A nanobody against a toxin, one swap at a time

The target was a toxin, possibly a single domain of it, with this sequence: MAVYKLSEQAQAKLIDIYEYSLLNFGERQADAYYMSLHETFERLVQSPSIGRQFHEFRRHQHNQHIIFYEPIDEGIKITLIFHHSENIDAKFR

The starting design was a 113-residue nanobody: EVQLVESGGGVVQPGGSLRLSCVASRIILEYGLIAWYRQTPGNQRDWLATIIGETYTRYADSVKGRFTVSRDNAKNTVYLQMNSLRPEDTALYYCRDKVRGYWGQGTLVTVSS

Every structure and outcome here came from prediction, and none was confirmed experimentally. Residues are numbered sequentially along each chain, without an antibody numbering scheme.

The nanobody lay across a mostly helical surface. In its first binding loop, CDR1, Glu30 formed a salt bridge with target Lys5, Tyr31 rested against the target's N-terminal strand, Gln11 and His38, and Leu33 met target Tyr18, Asp31 and Tyr34. In CDR2, Ile52, Tyr56 and Arg58 covered a stretch running from target Ile15 to Leu22. In CDR3, Val99 sat against target Tyr34, Met35 and His38, flanked by Lys98 and Arg100, which paired with acidic target residues. Each step made one swap in the best design so far.

The first step put leucine in place of Ile52, and the variant showed reduced predicted binding. Both side chains lay against target Ile15, Tyr18 and Tyr34, so the contacts did not explain the loss. The two differ only in where they branch, which may matter in a close fit. Ile52 stayed.

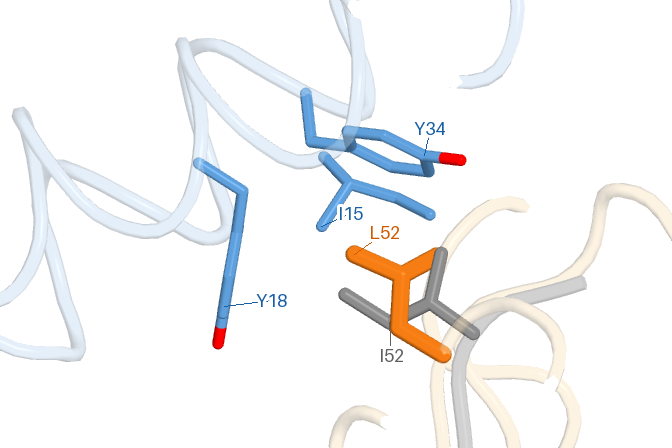
Leucine in place of Ile52 beside target Ile15, Tyr18 and Tyr34, with the old side chain gray, the new one orange and the target's residues blue. In every panel, a dashed line is a polar contact in that particular model; the text counts only contacts that most of the models share.

With glutamate in place of Lys98, the modelled hold on the target was looser. The lysine had formed salt bridges with target Glu27 and Asp31, whereas the glutamate only grazed Met35. Reversing the charge probably turned attraction to that acidic pair into repulsion, and the swap was dropped.

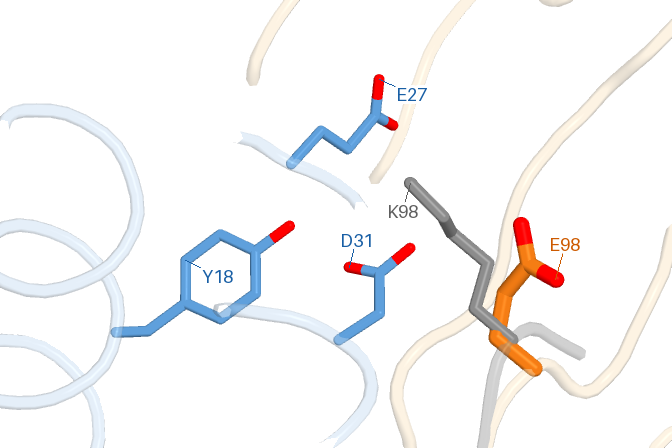
Glutamate in place of Lys98, with target Tyr18, Glu27 and Asp31.

Glutamate in place of Tyr56 sent predicted binding sharply down. The tyrosine ring had rested on target Ile15 and Glu19. The variant could not be placed reliably, so its contacts were unknown, but losing a broad ring and bringing a negative charge near Glu19 were both plausible costs. Tyr56 was kept.

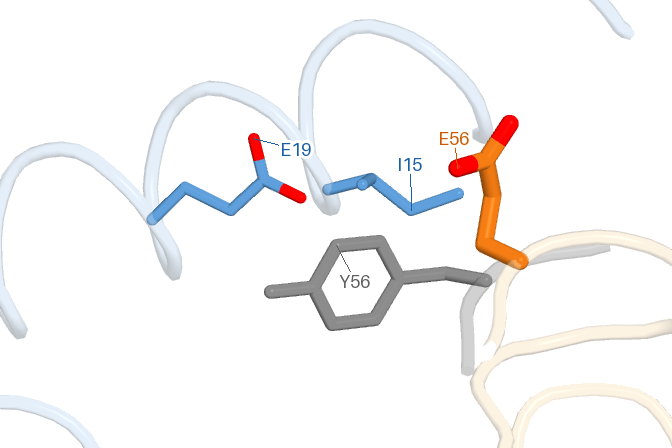
Glutamate in place of Tyr56, with target Ile15 and Glu19.

The variant with lysine in place of Tyr31 showed greatly reduced predicted binding. The tyrosine had lain against target Tyr4, Lys5, Leu6, Gln11 and His38, hydrogen bonding to the Leu6 backbone and, through its own backbone, to Tyr34. Lysine managed only a hydrogen bond to the Tyr4 backbone. A flexible, charged chain seemed a poor substitute for the ring, and was not adopted.

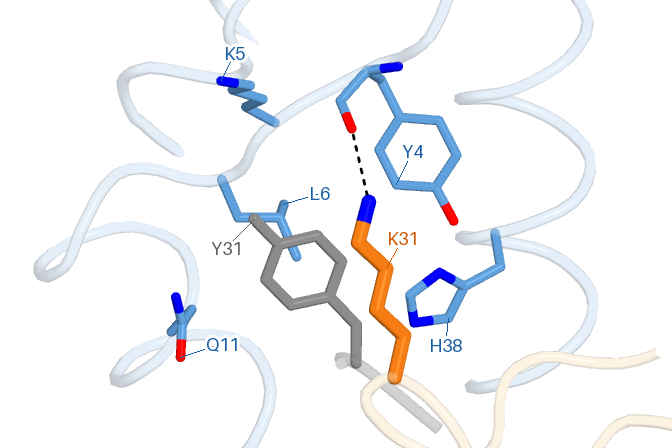
Lysine in place of Tyr31, with target Tyr4, Lys5, Leu6, Gln11 and His38.

Arginine in place of Ile52 left the computed hold far looser than that of the best design so far. No trustworthy binding arrangement emerged. The isoleucine had nestled among target Ile15, Tyr18 and Tyr34, a largely nonpolar spot that probably could not accommodate a long, charged side chain. The starting design remained in place.

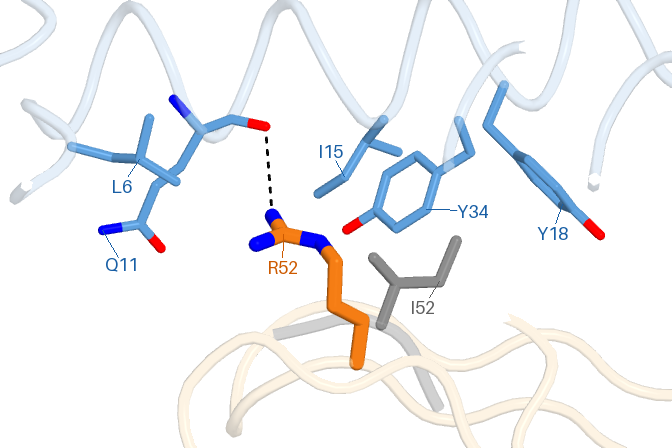
Arginine in place of Ile52, with target Leu6, Gln11, Ile15, Tyr18 and Tyr34.

Next came phenylalanine in place of Gly53, and predicted binding went up. Glycine, having no side chain, had made no lasting contact. The new ring settled against target Leu6, Gln11, Leu14 and Ile15, while the nanobody's Tyr31 gave up its contact with Gln11. Covering this mostly hydrophobic patch likely shielded it from water and added close packing. This became the best design so far.

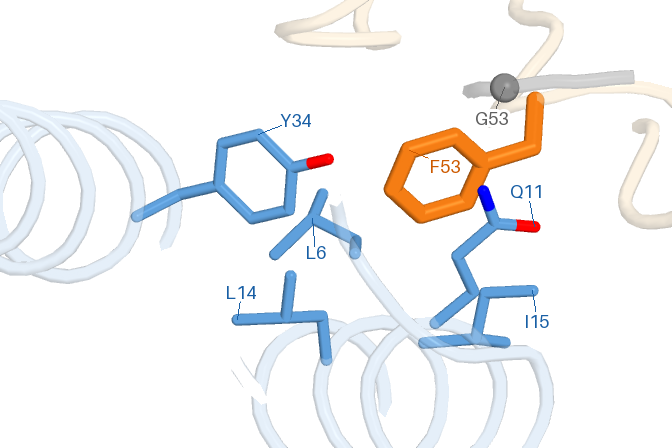
Phenylalanine in place of Gly53, with target Leu6, Gln11, Leu14, Ile15 and Tyr34.

The variant with lysine in place of Arg100 showed improved predicted binding. The arginine had paired with target Glu42 at the start, but in the Phe53 design it only brushed that residue. Lysine restored the salt bridge, perhaps because its shorter reach suited the gap, and the nanobody's Glu30 gained a hydrogen bond to the backbone of target Leu6. Lys100 was carried forward along with Phe53.

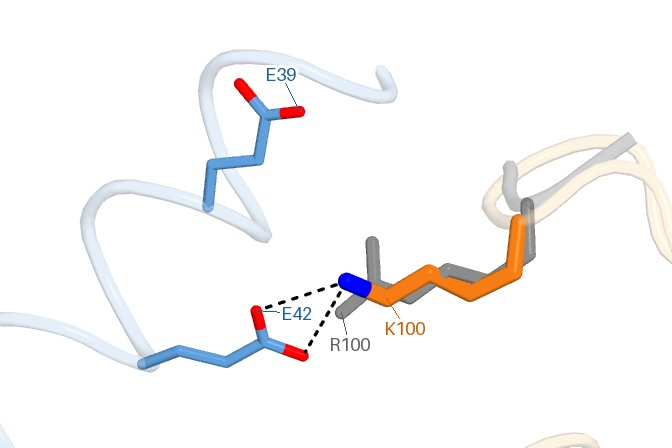
Lysine in place of Arg100, with target Glu39 and Glu42.

With histidine in place of Tyr31, the modelled hold was neither appreciably firmer nor looser. By now the tyrosine had shifted, leaning on target His38 and hydrogen bonding to Glu42. Histidine lost both of these interactions but preserved the hydrogen bonds from its own backbone to target Tyr34 and His38. The tyrosine's side-chain contacts therefore seemed dispensable, at least with another polar ring there. With nothing gained, Tyr31 stayed.

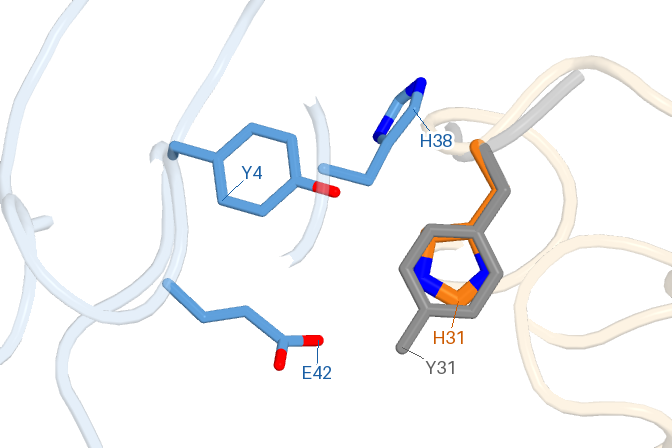
Histidine in place of Tyr31, with target Tyr4, His38 and Glu42.

For aspartate in place of Phe53, predicted binding fell steeply. Of the patch the ring had covered, aspartate reached only target Ile15, and its charge was probably unwelcome on so oily a surface. CDR1 also rearranged: Tyr31 left target Glu42 for Lys5 and Leu6, and Glu30 lost its bond to the Leu6 backbone. The swap was discarded.

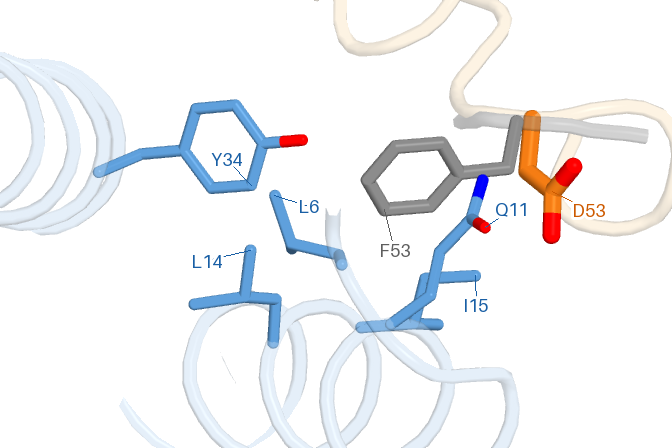
Aspartate in place of Phe53, with target Leu6, Gln11, Leu14, Ile15 and Tyr34.

Glycine in place of Phe53 restored the original residue, and the variant showed much weaker predicted binding. The position lost its contacts with target Leu6, Gln11, Leu14 and Ile15. The nanobody's Tyr31 moved back toward Leu6 and Gln11, and Glu30 again lost its hydrogen bond. Since no charge was introduced, removing the ring appeared costly in itself, even with Lys100 present. Phe53 was retained.

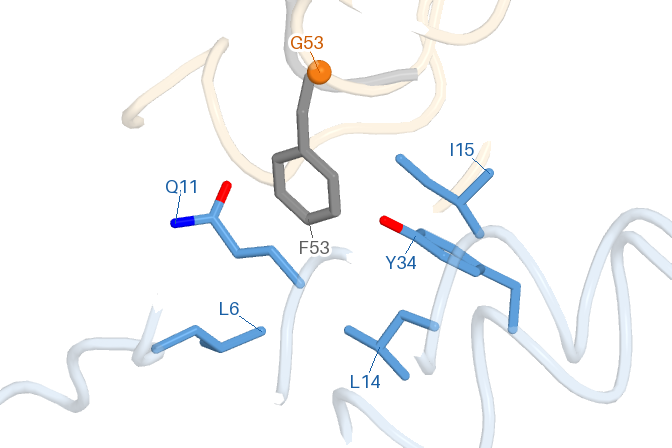
Glycine in place of Phe53, with target Leu6, Gln11, Leu14, Ile15 and Tyr34.

Phenylalanine in place of Lys100 made the computed hold much looser. The salt bridge to target Glu42 vanished, the ring found no stable partner, and the nanobody's Glu30 let go of target Leu6. An uncharged ring apparently had little to offer beside this acidic residue, so Lys100 stayed.

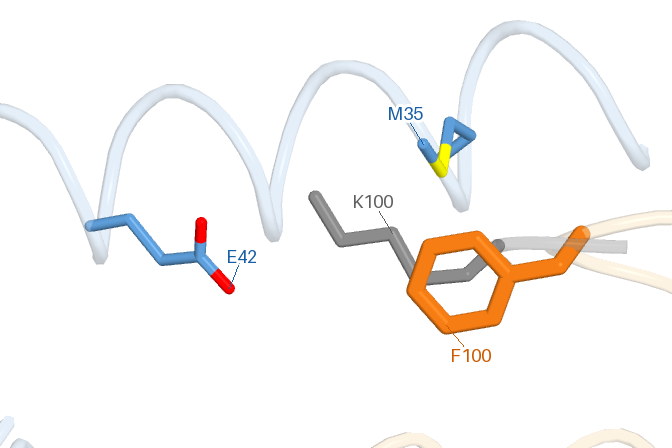
Phenylalanine in place of Lys100, with target Met35 and Glu42.

With tyrosine in place of Leu33, predicted binding went down. Leucine had lain against target Tyr18 and Tyr34. Tyrosine kept those contacts, reached Asp31 and added hydrogen bonds to Tyr18 and Asp31, but the nanobody's Lys98 lost its salt bridge to target Glu27. The larger residue may have disturbed that charge pair at a cost its new bonds could not repay. It was not kept.

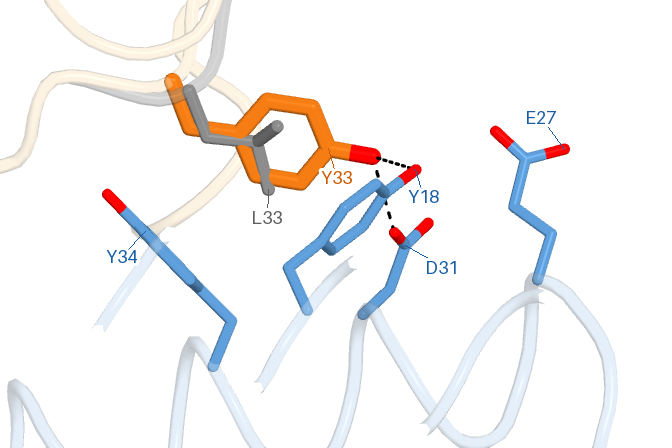
Tyrosine in place of Leu33, with target Tyr18, Glu27, Asp31 and Tyr34.

The variant with valine in place of Leu33 showed a large drop in predicted binding. Valine still touched target Tyr18 and Tyr34, but the nanobody's Tyr31 traded its bonds with target His38 and Glu42 for contact with Leu6, and Glu30 lost its hydrogen bond. Perhaps the shorter side chain filled the space less well and let the loop shift. Leu33 remained, apparently a better fit than either its larger or smaller replacement.

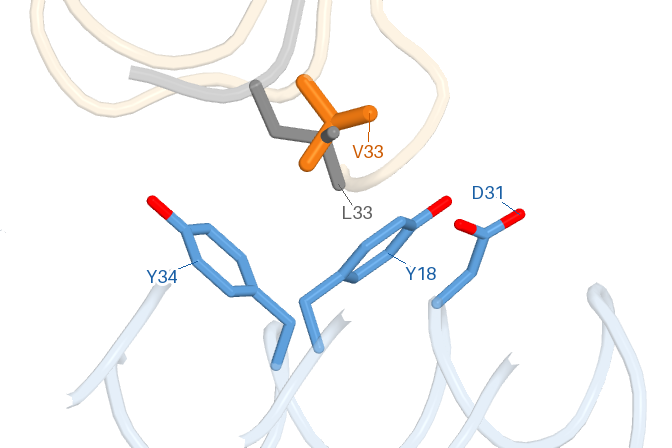
Valine in place of Leu33, with target Tyr18, Asp31 and Tyr34.

Judged against the best design so far, tyrosine in place of Arg26 gave a far looser modelled hold. This CDR1 arginine had sat near target Lys5, a potentially repulsive pairing, and the tyrosine made no consistent contact. Those local changes did not account for the result. Further along the loop, Glu30 and Tyr31 lost hydrogen bonds to target Leu6, His38 and Glu42, hinting that Arg26 helped shape CDR1. The arginine was kept.

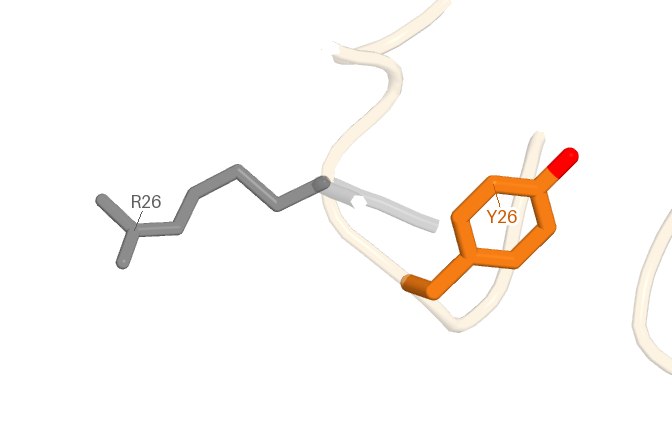
Tyrosine in place of Arg26, with the old binder laid onto the new pose and no target residue near enough to be drawn.

Proline in place of Tyr31 brought predicted binding down sharply. Like histidine, it kept the backbone hydrogen bonds to target Tyr34 and His38, so these alone were not enough. Elsewhere, the nanobody's Glu30 lost its bond to target Leu6, and Ile52 came away from target Ile15. Proline's rigid backbone may have distorted the loop, and the swap was set aside.

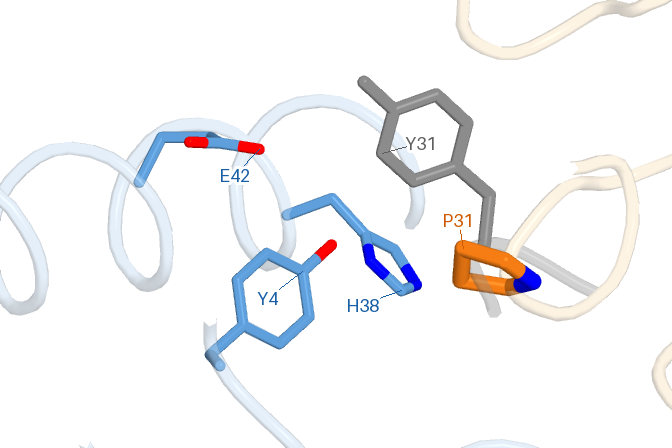
Proline in place of Tyr31, with target Tyr4, His38 and Glu42.

The variant with phenylalanine in place of Tyr31 showed markedly reduced predicted binding. The ring lay against target Tyr4, Leu6 and His38, without the hydrogen bonds to Glu42 and His38, and the nanobody's Glu30 lost its bond to Leu6. Histidine had done without the Glu42 bond, so that loss was unlikely to be the whole cause. A wholly nonpolar ring may instead have drawn the loop toward the target's strand. Tyr31 stayed.

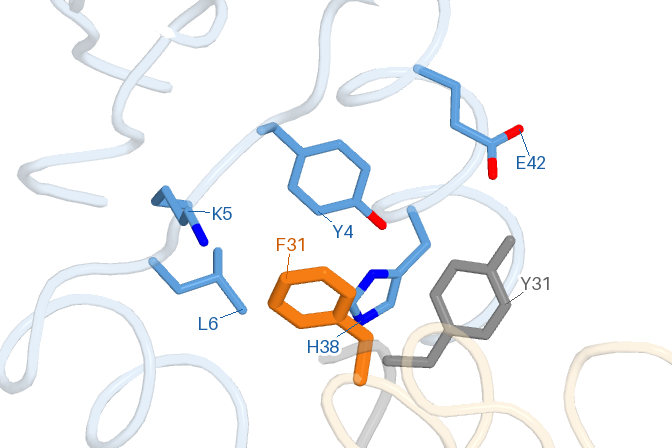
Phenylalanine in place of Tyr31, with target Tyr4, Lys5, Leu6, His38 and Glu42.

With serine in place of Phe53, the computed hold was far looser. Serine only skimmed target Gln11 and Ile15, and the nanobody's Glu30 and Tyr31 rearranged as they had with glycine. A small polar side chain presumably left the hydrophobic patch uncovered, and Phe53 was kept.

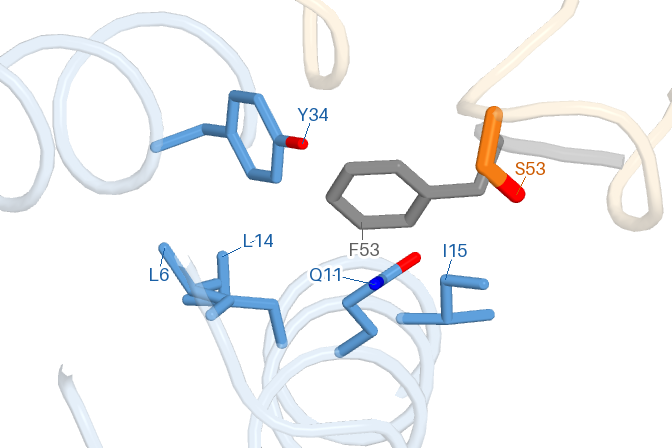
Serine in place of Phe53, with target Leu6, Gln11, Leu14, Ile15 and Tyr34.

The best design overall carried phenylalanine in place of Gly53 and lysine in place of Arg100. It had a confidently modelled interface and was predicted to bind far better than the starting design. Its sequence was: EVQLVESGGGVVQPGGSLRLSCVASRIILEYGLIAWYRQTPGNQRDWLATIIFETYTRYADSVKGRFTVSRDNAKNTVYLQMNSLRPEDTALYYCRDKVKGYWGQGTLVTVSS

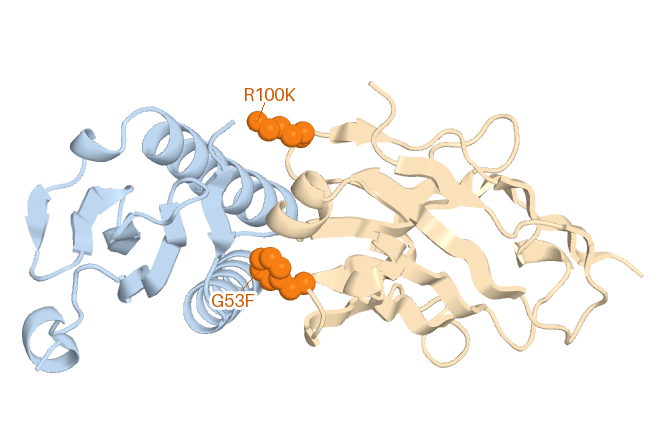
The whole final complex, with the target pale blue, the nanobody pale orange and the side chains that differ from the start as orange spheres.

Taken together, the predictions favored a binder with a well-fitted hydrophobic center and positive charges facing the target's acidic residues. The center called for a large nonpolar ring at nanobody position 53, over target Leu6, Gln11, Leu14 and Ile15. Isoleucine at 52 and leucine at 33 suited target Tyr18 and Tyr34, and tyrosine at 56 suited Ile15 and Glu19. Lysine was favored at 98, facing target Glu27 and Asp31, and at 100, facing Glu42. In CDR1, position 31 did best with a polar ring, tyrosine or histidine, beside target His38, and position 26 with arginine rather than tyrosine. Glu30, Arg58 and Val99 also made contacts but were never varied.

The predictions disfavored small or charged residues at 53, arginine at 52, glutamate at 56 or 98, phenylalanine at 100, and lysine, proline or phenylalanine at 31. They also argued against changing the size or branching of the side chains at 33 and 52, even when a swap added hydrogen bonds or seemed to leave the contacts intact.